# Design review: a minibinder against an NAD-dependent epimerase/dehydratase domain-containing protein

The target is the NAD-dependent epimerase/dehydratase domain-containing protein from Gammaproteobacteria; the sequence used may be one domain of it.

Target sequence: MIILGCGYIGRLVAAVSIEHGEAVVGVVRSEASVSSVAAIGAEALRLDLAHDDLDGLHATDELVFHFAPPPGHGSEDSNTSRLLDSFTRCGHPRRLVYISTTGVYGDCDGAWVDETWPARPGTSRSMRRWDAEQQLRRWSSESGSELVILRVAGIYACDRLPLQRIREAQPVLSADQAPWSNRIHADDLVQICLAAMTRAPNGALYNVCDGNPSTMTDYFCRIADTAGLPRPPQISLAEASGQLSEGMLSYLKESRRLSNRRLLRELGLQLRFPTLADGLADCFPAP

Starting binder: SDEEVEDQLLEFLRRYLNLDDFVSDDEMFFFLSELDNMSAKQLKKFIKKLREKYGPDSPEYKRALEYMEEFFRESNPEKYELFKRIVEEVNR

Predicted complex (target, then binder):
Amino acid sequence: MIILGCGYIGRLVAAVSIEHGEAVVGVVRSEASVSSVAAIGAEALRLDLAHDDLDGLHATDELVFHFAPPPGHGSEDSNTSRLLDSFTRCGHPRRLVYISTTGVYGDCDGAWVDETWPARPGTSRSMRRWDAEQQLRRWSSESGSELVILRVAGIYACDRLPLQRIREAQPVLSADQAPWSNRIHADDLVQICLAAMTRAPNGALYNVCDGNPSTMTDYFCRIADTAGLPRPPQISLAEASGQLSEGMLSYLKESRRLSNRRLLRELGLQLRFPTLADGLADCFPAP
Amino acid sequence: SDEEVEDQLLEFLRRYLNLDDFVSDDEMFFFLSELDNMSAKQLKKFIKKLREKYGPDSPEYKRALEYMEEFFRESNPEKYELFKRIVEEVNR
Repeated sequence: MIILGCGYIGRLVAAVSIEHGEAVVGVVRSEASVSSVAAIGAEALRLDLAHDDLDGLHATDELVFHFAPPPGHGSEDSNTSRLLDSFTRCGHPRRLVYISTTGVYGDCDGAWVDETWPARPGTSRSMRRWDAEQQLRRWSSESGSELVILRVAGIYACDRLPLQRIREAQPVLSADQAPWSNRIHADDLVQICLAAMTRAPNGALYNVCDGNPSTMTDYFCRIADTAGLPRPPQISLAEASGQLSEGMLSYLKESRRLSNRRLLRELGLQLRFPTLADGLADCFPAP
Repeated sequence: SDEEVEDQLLEFLRRYLNLDDFVSDDEMFFFLSELDNMSAKQLKKFIKKLREKYGPDSPEYKRALEYMEEFFRESNPEKYELFKRIVEEVNR
């Protein structure tokens, strides 16, 4: 098993896979990350998808998690292009599971969105993820290698909450004007990644979220309440518009509610944290 | 304080660009929002701090500058030209 971009989520996936008897190679770009991967019992491989020779991956007939992001520029994912060229030269994996983003949908005007919704990315960042999806689908069709694509919503975990920003009283949009946002607890993302590798039909595409969207303002307010901190001050969209660039206003206006029904039905999963309240209760247990 | 914000932004860049961790949508919005609102003086100080942390020839520094350049080009063209001039000045 190979994990490309073996960071926080990659290490959690690796740990579970090793416990189940899998040999795991974790691919990272930095020497500090090598130590973190080795500490969990995986083989660490330091490799830069953008610049290094990828023919040494030995991916033939392997299970591959592709968690590595695109480059930080352009509208295309050249890292995925170079990876797929290496598979063509050296042999193809048995299955690849790719982490994409729900940003590929662009603005949906707050609509409920399932996986039949057209991809209309509104930023270069989302365009690179969409390009990677298209490359991977063409490659899977041509090579016969299996593919599962996960469009992941905003990941949260107990040690990654915006507590400092809340303590600093950074403002949020008023509750009635804030866009919809979607989330997935990191532990649920890990179980979904493993299920996608073992149980998903070939060619599957899933929205990865808890299916319980709320506003970005609700997210901050619930964290503040649960942590015993004051709620952030709220400002109107009109007031925020006078303070933000055109690009930042465009980001705030992207709004969608993600359905997870396909994920739950096809993978037969129960989420450990089906709501933000459940996830935060675990982070801040009652005295 | 300005120093605490700079440290948060440096940690964000380490996590997002080096794949050592994940970032949430709120962390992404926070980072872009703070970057978008920096004065010329604040931006120059931040780029100097980034260069000092990683070194001028490191891939980490180069990836960070590419990401910031792409953000300004796409989202804040007025600051894009300022950013380019500051980078040239800092790397001289």

The structures and binding outcomes described here are all computed predictions, and none has been measured in the laboratory.

## Around R165 and E168

The first variant carries F30L and E34D, both on the binder's helix 2. In the starting design, F30 lies against the target's R165, while E34 only grazes the target's Q170. Together the edits are predicted to stabilize the complex, and this variant becomes the best design so far. L30 still covers R165 and now also reaches the target's F220, while D34 forms a salt bridge with R165. A likely reason is that an acid which had little to do now sits beside an opposite charge, though the two edits are not separated.

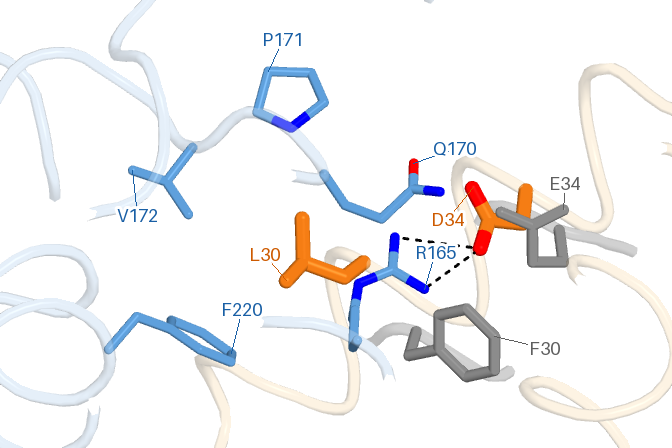
Close-up of F30L and E34D, with the old side chains gray, the new ones orange and the target's R165, Q170, P171, V172 and F220 blue. Dashes in these pictures mark polar contacts in a single prediction; the text counts only contacts that most of the models share.

The next variant combines Q8R on helix 1 with D25V at the start of helix 2. Q8 hydrogen-bonds to the target's R165 and E168; D25 has only slight contact with M216, Y251 and R256. The pair is predicted to be harmful, and the best design so far stays as it was. R8 does form a salt bridge with E168, but it also brings a second positive charge up to R165, which may offset that gain. V25 rests on Y251, having given up an acid near the target's R256.

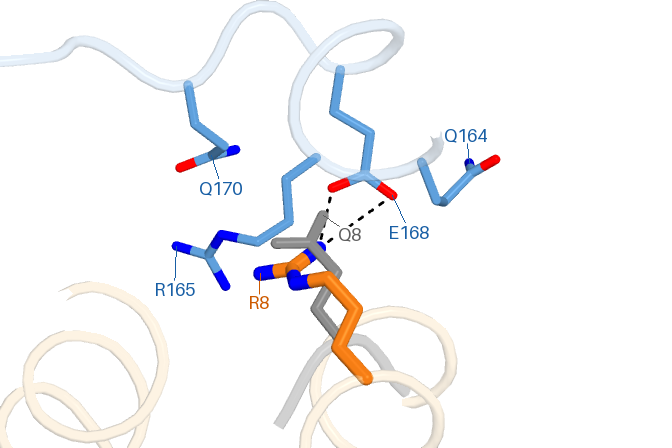
Close-up of Q8R beside the target's Q164, R165, E168 and Q170.

## The surfaces at Y8, S245 and G72

N18S and D36G come next. N18, near the end of helix 1, lightly touches the target's G7, Y8 and R160. D36, on helix 2, hydrogen-bonds to S245 through both that residue's backbone and its side chain, and also lies against M248. By the model, this variant is less likely to bind, and neither edit is carried forward. S18 keeps slight contact with Y8 and R160, but G36 has no lasting contact with the target. The loss plausibly comes largely from D36, since glycine has no side chain to replace those hydrogen bonds.

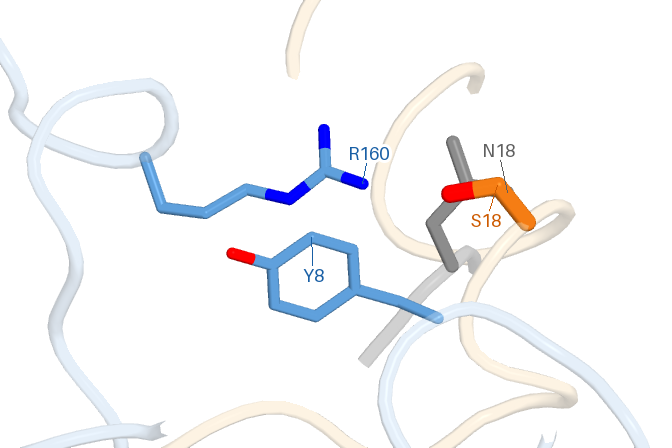
Close-up of N18S beside the target's Y8 and R160.

Two acids on helix 4 change in the variant with E60L and E66T. E60 hydrogen-bonds to the target's S30, and E66 hydrogen-bonds to the backbone of G72 while resting against it. Predicted affinity is essentially unchanged, so the best design so far is kept. L60 finds no stable partner, T66 moves to H73, and the whole pose shifts. Contacts are both gained and lost elsewhere, and they do not clearly explain why the result is level.

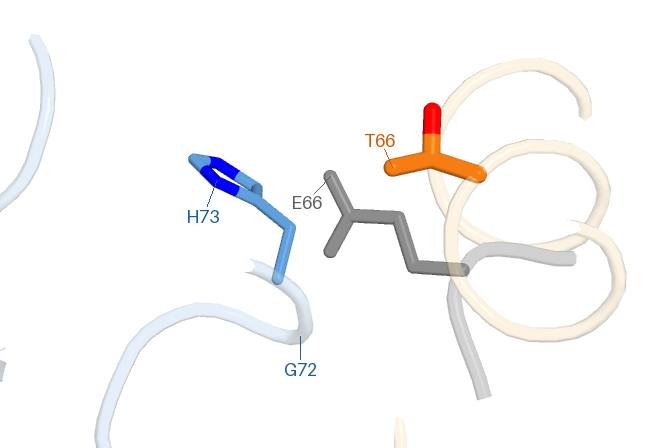
Close-up of E66T beside the target's G72 and H73.

## The loop between helices 1 and 2

L19Y, P59T and E74L are tried together. L19, in the loop after helix 1, packs against the target's Y8 and I155. P59, at the start of helix 4, covers R29 and S30, and E74, near that helix's end, hydrogen-bonds to S124. The combination is predicted to destabilize the complex and is set aside. Y19 gains a broad set of neighbors, G5, V28, R29 and P69, and its backbone pairs with that of G7. T59, however, has no lasting contact, and L74 scarcely meets S124. One plausible cost is at position 74, where leucine cannot replace the acid's hydrogen bond, but the three edits cannot be told apart.

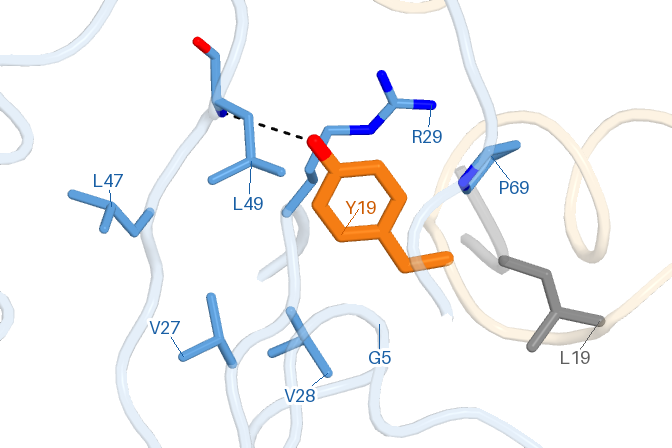
Close-up of L19Y beside the target's G5, V27, V28, R29, L47, L49 and P69, with the old binder laid onto the new pose.

The same loop changes again with L19N and F22I. L19 still has Y8 and I155 as its neighbors. F22 is buried among the target's I99, S100, T101, R129, V152 and I155, and its backbone is hydrogen-bonded to that of I155. The model gives a predicted gain, and both edits pass into the best design so far. N19 hydrogen-bonds to S33, while I22 settles among I9, F67, I99 and I155 in a shifted pose. A smaller aliphatic side chain may suit this largely greasy pocket better than a phenyl ring, although N19 could share the credit.

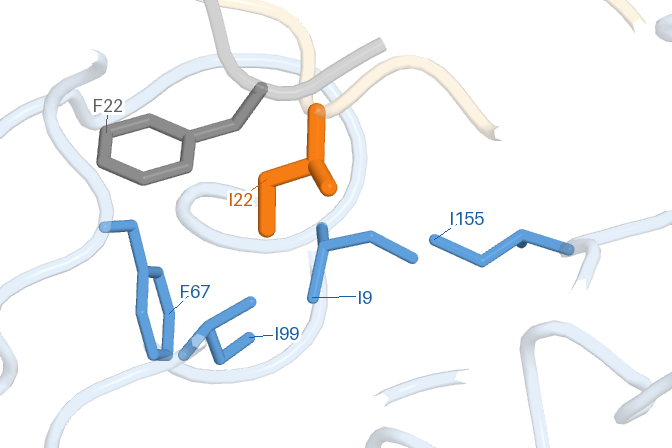
Close-up of F22I beside the target's I9, F67, I99 and I155, with the old binder laid onto the new pose.

## Helix ends near R128, G247 and E168

N37Q, at the end of helix 2, is paired with E70D on helix 4. N37 just brushes the target's Q243, and E70 lies against H73. This variant is more likely to bind, by the model, and replaces the best design so far. Q37 now packs on Q243 and L244. D70 rests on G72 and forms a salt bridge with R128, a charge pairing that may contribute to the gain.

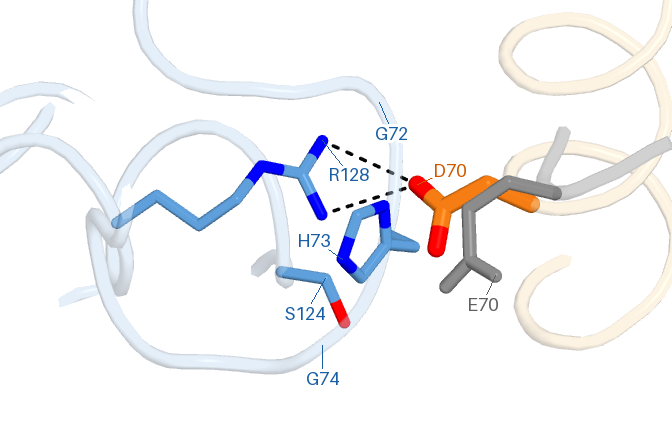
Close-up of E70D beside the target's G72, H73, G74, S124 and R128.

E4A, Q8M and S75A follow as a set. On helix 1, E4 sits against the target's E168, acid facing acid, and Q8 packs on Q164. S75, at the end of helix 4, rests on G247, and its backbone hydrogen-bonds to S245 and G247. Together they are predicted to be helpful, and all three are carried forward. A4 still touches E168 without the matching charge, M8 covers both Q164 and R165, and A75 keeps its backbone bonds while adding contact with Y251. Relief of the repulsion at E168 is a reasonable inference, but no single edit can claim the improvement.

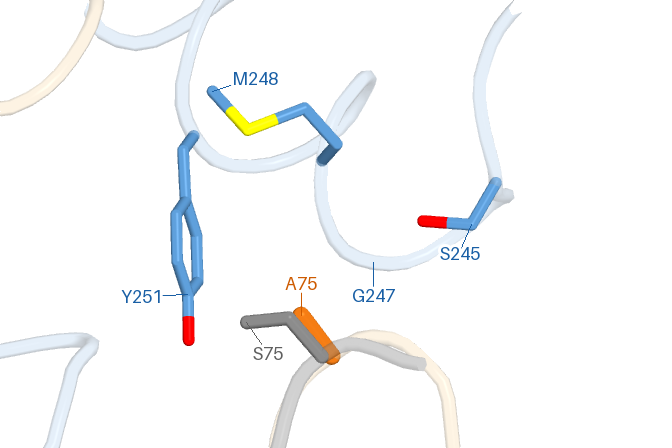
Close-up of S75A beside the target's S245, G247, M248 and Y251.

## From R160 to the S124 loop

R15W, D25E and E74Q are made on that design. R15, on helix 1, lies against the target's R160 despite the shared positive charge. D25 now hydrogen-bonds to T101 and the backbone of G103 and forms a salt bridge with R125. E74 packs on T123 and S124 and hydrogen-bonds to S124 and Y251. Predicted affinity is lower, so the best design so far stands. W15 covers Y8 and R160, but E25 retains only its bond to T101. Q74 keeps S124 and adds the backbone of G122, yet loses Y251. The missing salt bridge to R125 is a likely part of the cost.

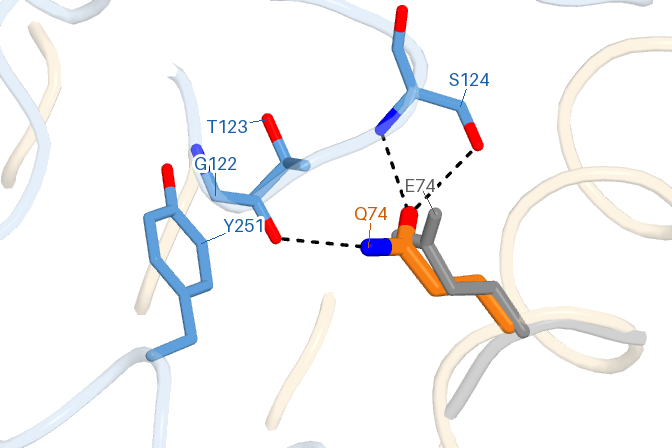
Close-up of E74Q beside the target's G122, T123, S124 and Y251.

R15Y is then paired with N19K. R15 still rests on R160, and N19 at this stage makes only light contact with G7, R11, S30 and S33. The edits are predicted to be harmless, with no real change in affinity, and are not adopted. Y15 packs on R160 much as arginine did, and K19 stays loosely placed near G7, Y8, R11 and S33. Similar contacts before and after fit the level result.

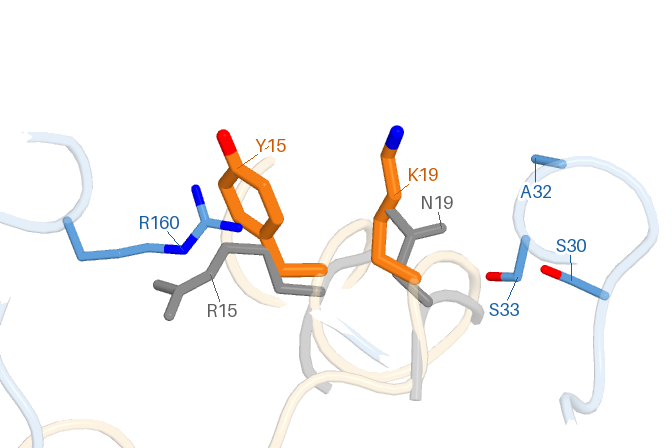
Close-up of R15Y and N19K beside the target's S30, A32, S33 and R160.

## The R29 and M248 surfaces

L17M and D20S lie at the end of helix 1 and in the loop after it. L17 hydrogen-bonds to R29 through its own backbone. D20 packs on G5, V28 and R29, and it both forms a salt bridge with R29 and hydrogen-bonds to that residue's backbone. The result is a predicted loss, and the best design so far is unchanged. M17 keeps the backbone bond, whereas S20 only skims G7, Y8 and F67. Loss of the acid facing R29 is the likelier cause.

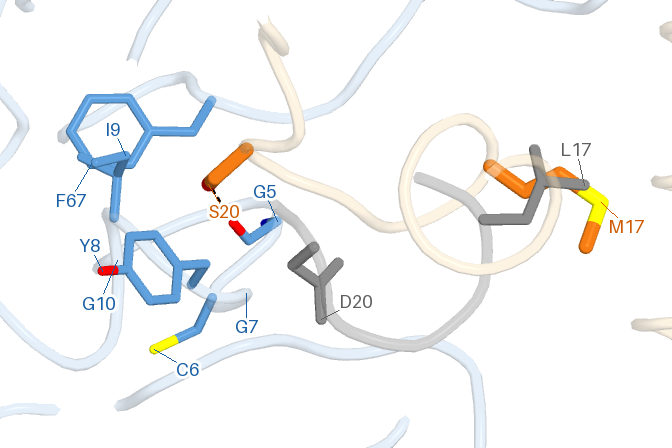
Close-up of L17M and D20S beside the target's G5, C6, G7, Y8, I9, G10 and F67, with the old binder laid onto the new pose.

S1H, F29L and Q37Y touch three separate places. The backbone of S1 hydrogen-bonds to E168, F29 on helix 2 packs on M248 and Y251, and Q37 packs on L244. The model sees no meaningful difference in binding, and the edits are left out. H1 still bonds to E168, now through its side chain; L29 keeps Y251 but not M248; and Y37 moves to Q243. The new contacts may roughly balance the lost ones.

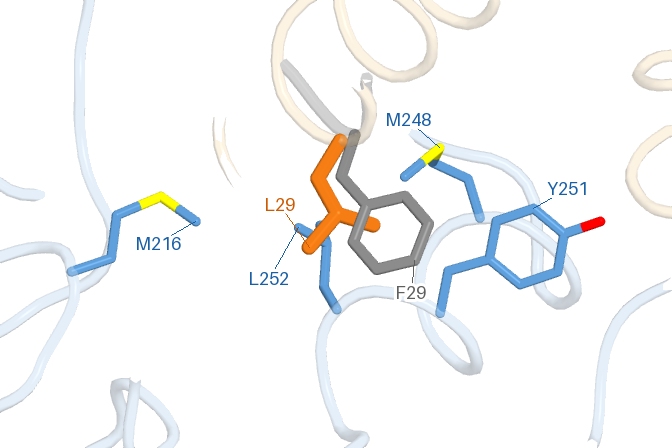
Close-up of F29L beside the target's M216, M248, Y251 and L252.

V23I, in the loop before helix 2, is combined with R63E on helix 4. V23 hydrogen-bonds to R125 through its backbone. R63 packs on R29, a like charge, and forms a salt bridge with D48. Predicted affinity again stays about level, and the best design so far is retained. I23 keeps its backbone bond, while E63 pairs with R29 and now faces D48 as a like charge. Position 63 seems to exchange one favorable pairing for another.

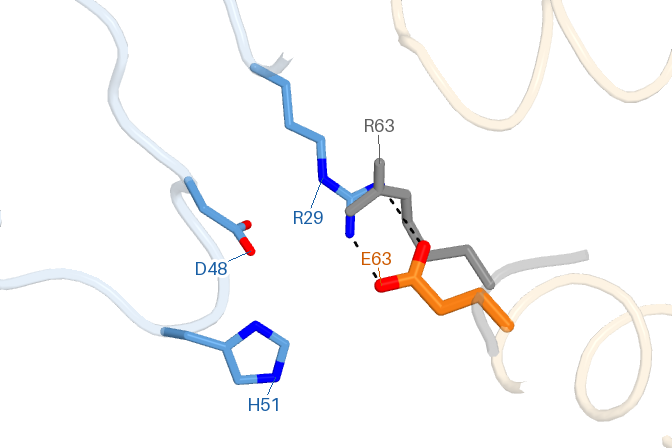
Close-up of R63E beside the target's R29, D48 and H51.

## Back to E168, R128 and G247

A4E, D70E and A75S restore three side chains from the starting design. A4 sits on E168; D70 rests on G72 and is salt-bridged to R128; A75 packs on G247 and Y251, with its backbone bonded to S245 and G247. This combination is predicted to destabilize the complex and is not carried forward. E4 again confronts E168, E70 leaves R128 for H73, and S75 keeps only the backbone bond to S245. A renewed acid-acid clash and a lost salt bridge could both contribute.

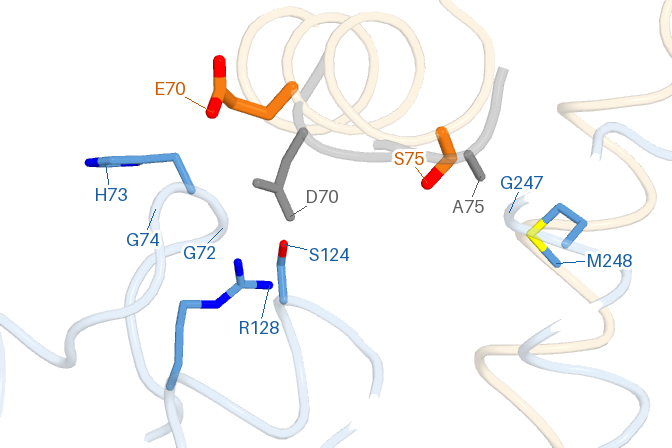
Close-up of D70E and A75S beside the target's G72, H73, G74, S124, R128, G247 and M248.

## The complete interface

The overall best is the design that gained E4A, Q8M and S75A on top of F30L, E34D, L19N, F22I, N37Q and E70D. It is predicted to bind far more strongly than the starting design, with a confident modelled interface.

Final binder: SDEAVEDMLLEFLRRYLNNDDIVSDDEMFLFLSDLDQMSAKQLKKFIKKLREKYGPDSPEYKRALEYMEDFFREANPEKYELFKRIVEEVNR

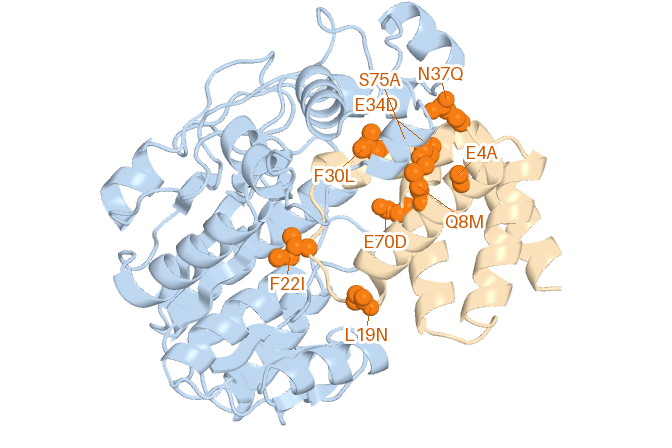
The whole final complex, with the target pale blue, the binder pale orange and the side chains that differ from the start shown as orange spheres.

## What this target wants from a binder

The predictions favor acids placed against the target's basic residues: D20 at R29, D21 at R160, D25 at R125, D34 at R165 and D70 at R128. Both replacements of D25 sit in weaker variants, as does the replacement of D20, though always with other edits. D36 and E74 appear worth keeping for their hydrogen bonds around S245 and S124; neither leucine nor glutamine at 74 belongs to a successful combination.

Between these polar contacts, the target favors greasy side chains of fitting size. Isoleucine at 22 suits the pocket of I9, F67, I99 and I155, leucine at 30 reaches F220, and methionine at 8 covers Q164 and R165. A small alanine at 75 fits against G247 and Y251.

Avoid an acid at position 4, facing E168, and be wary of arginine at 8, near R165. Some positions look forgiving: 63 accepts either charge, 29 accepts phenylalanine or leucine, and 15 accepts arginine or tyrosine, while tryptophan there was tried only in a weaker combination. Because every variant joined several edits, these are preferences to test one at a time.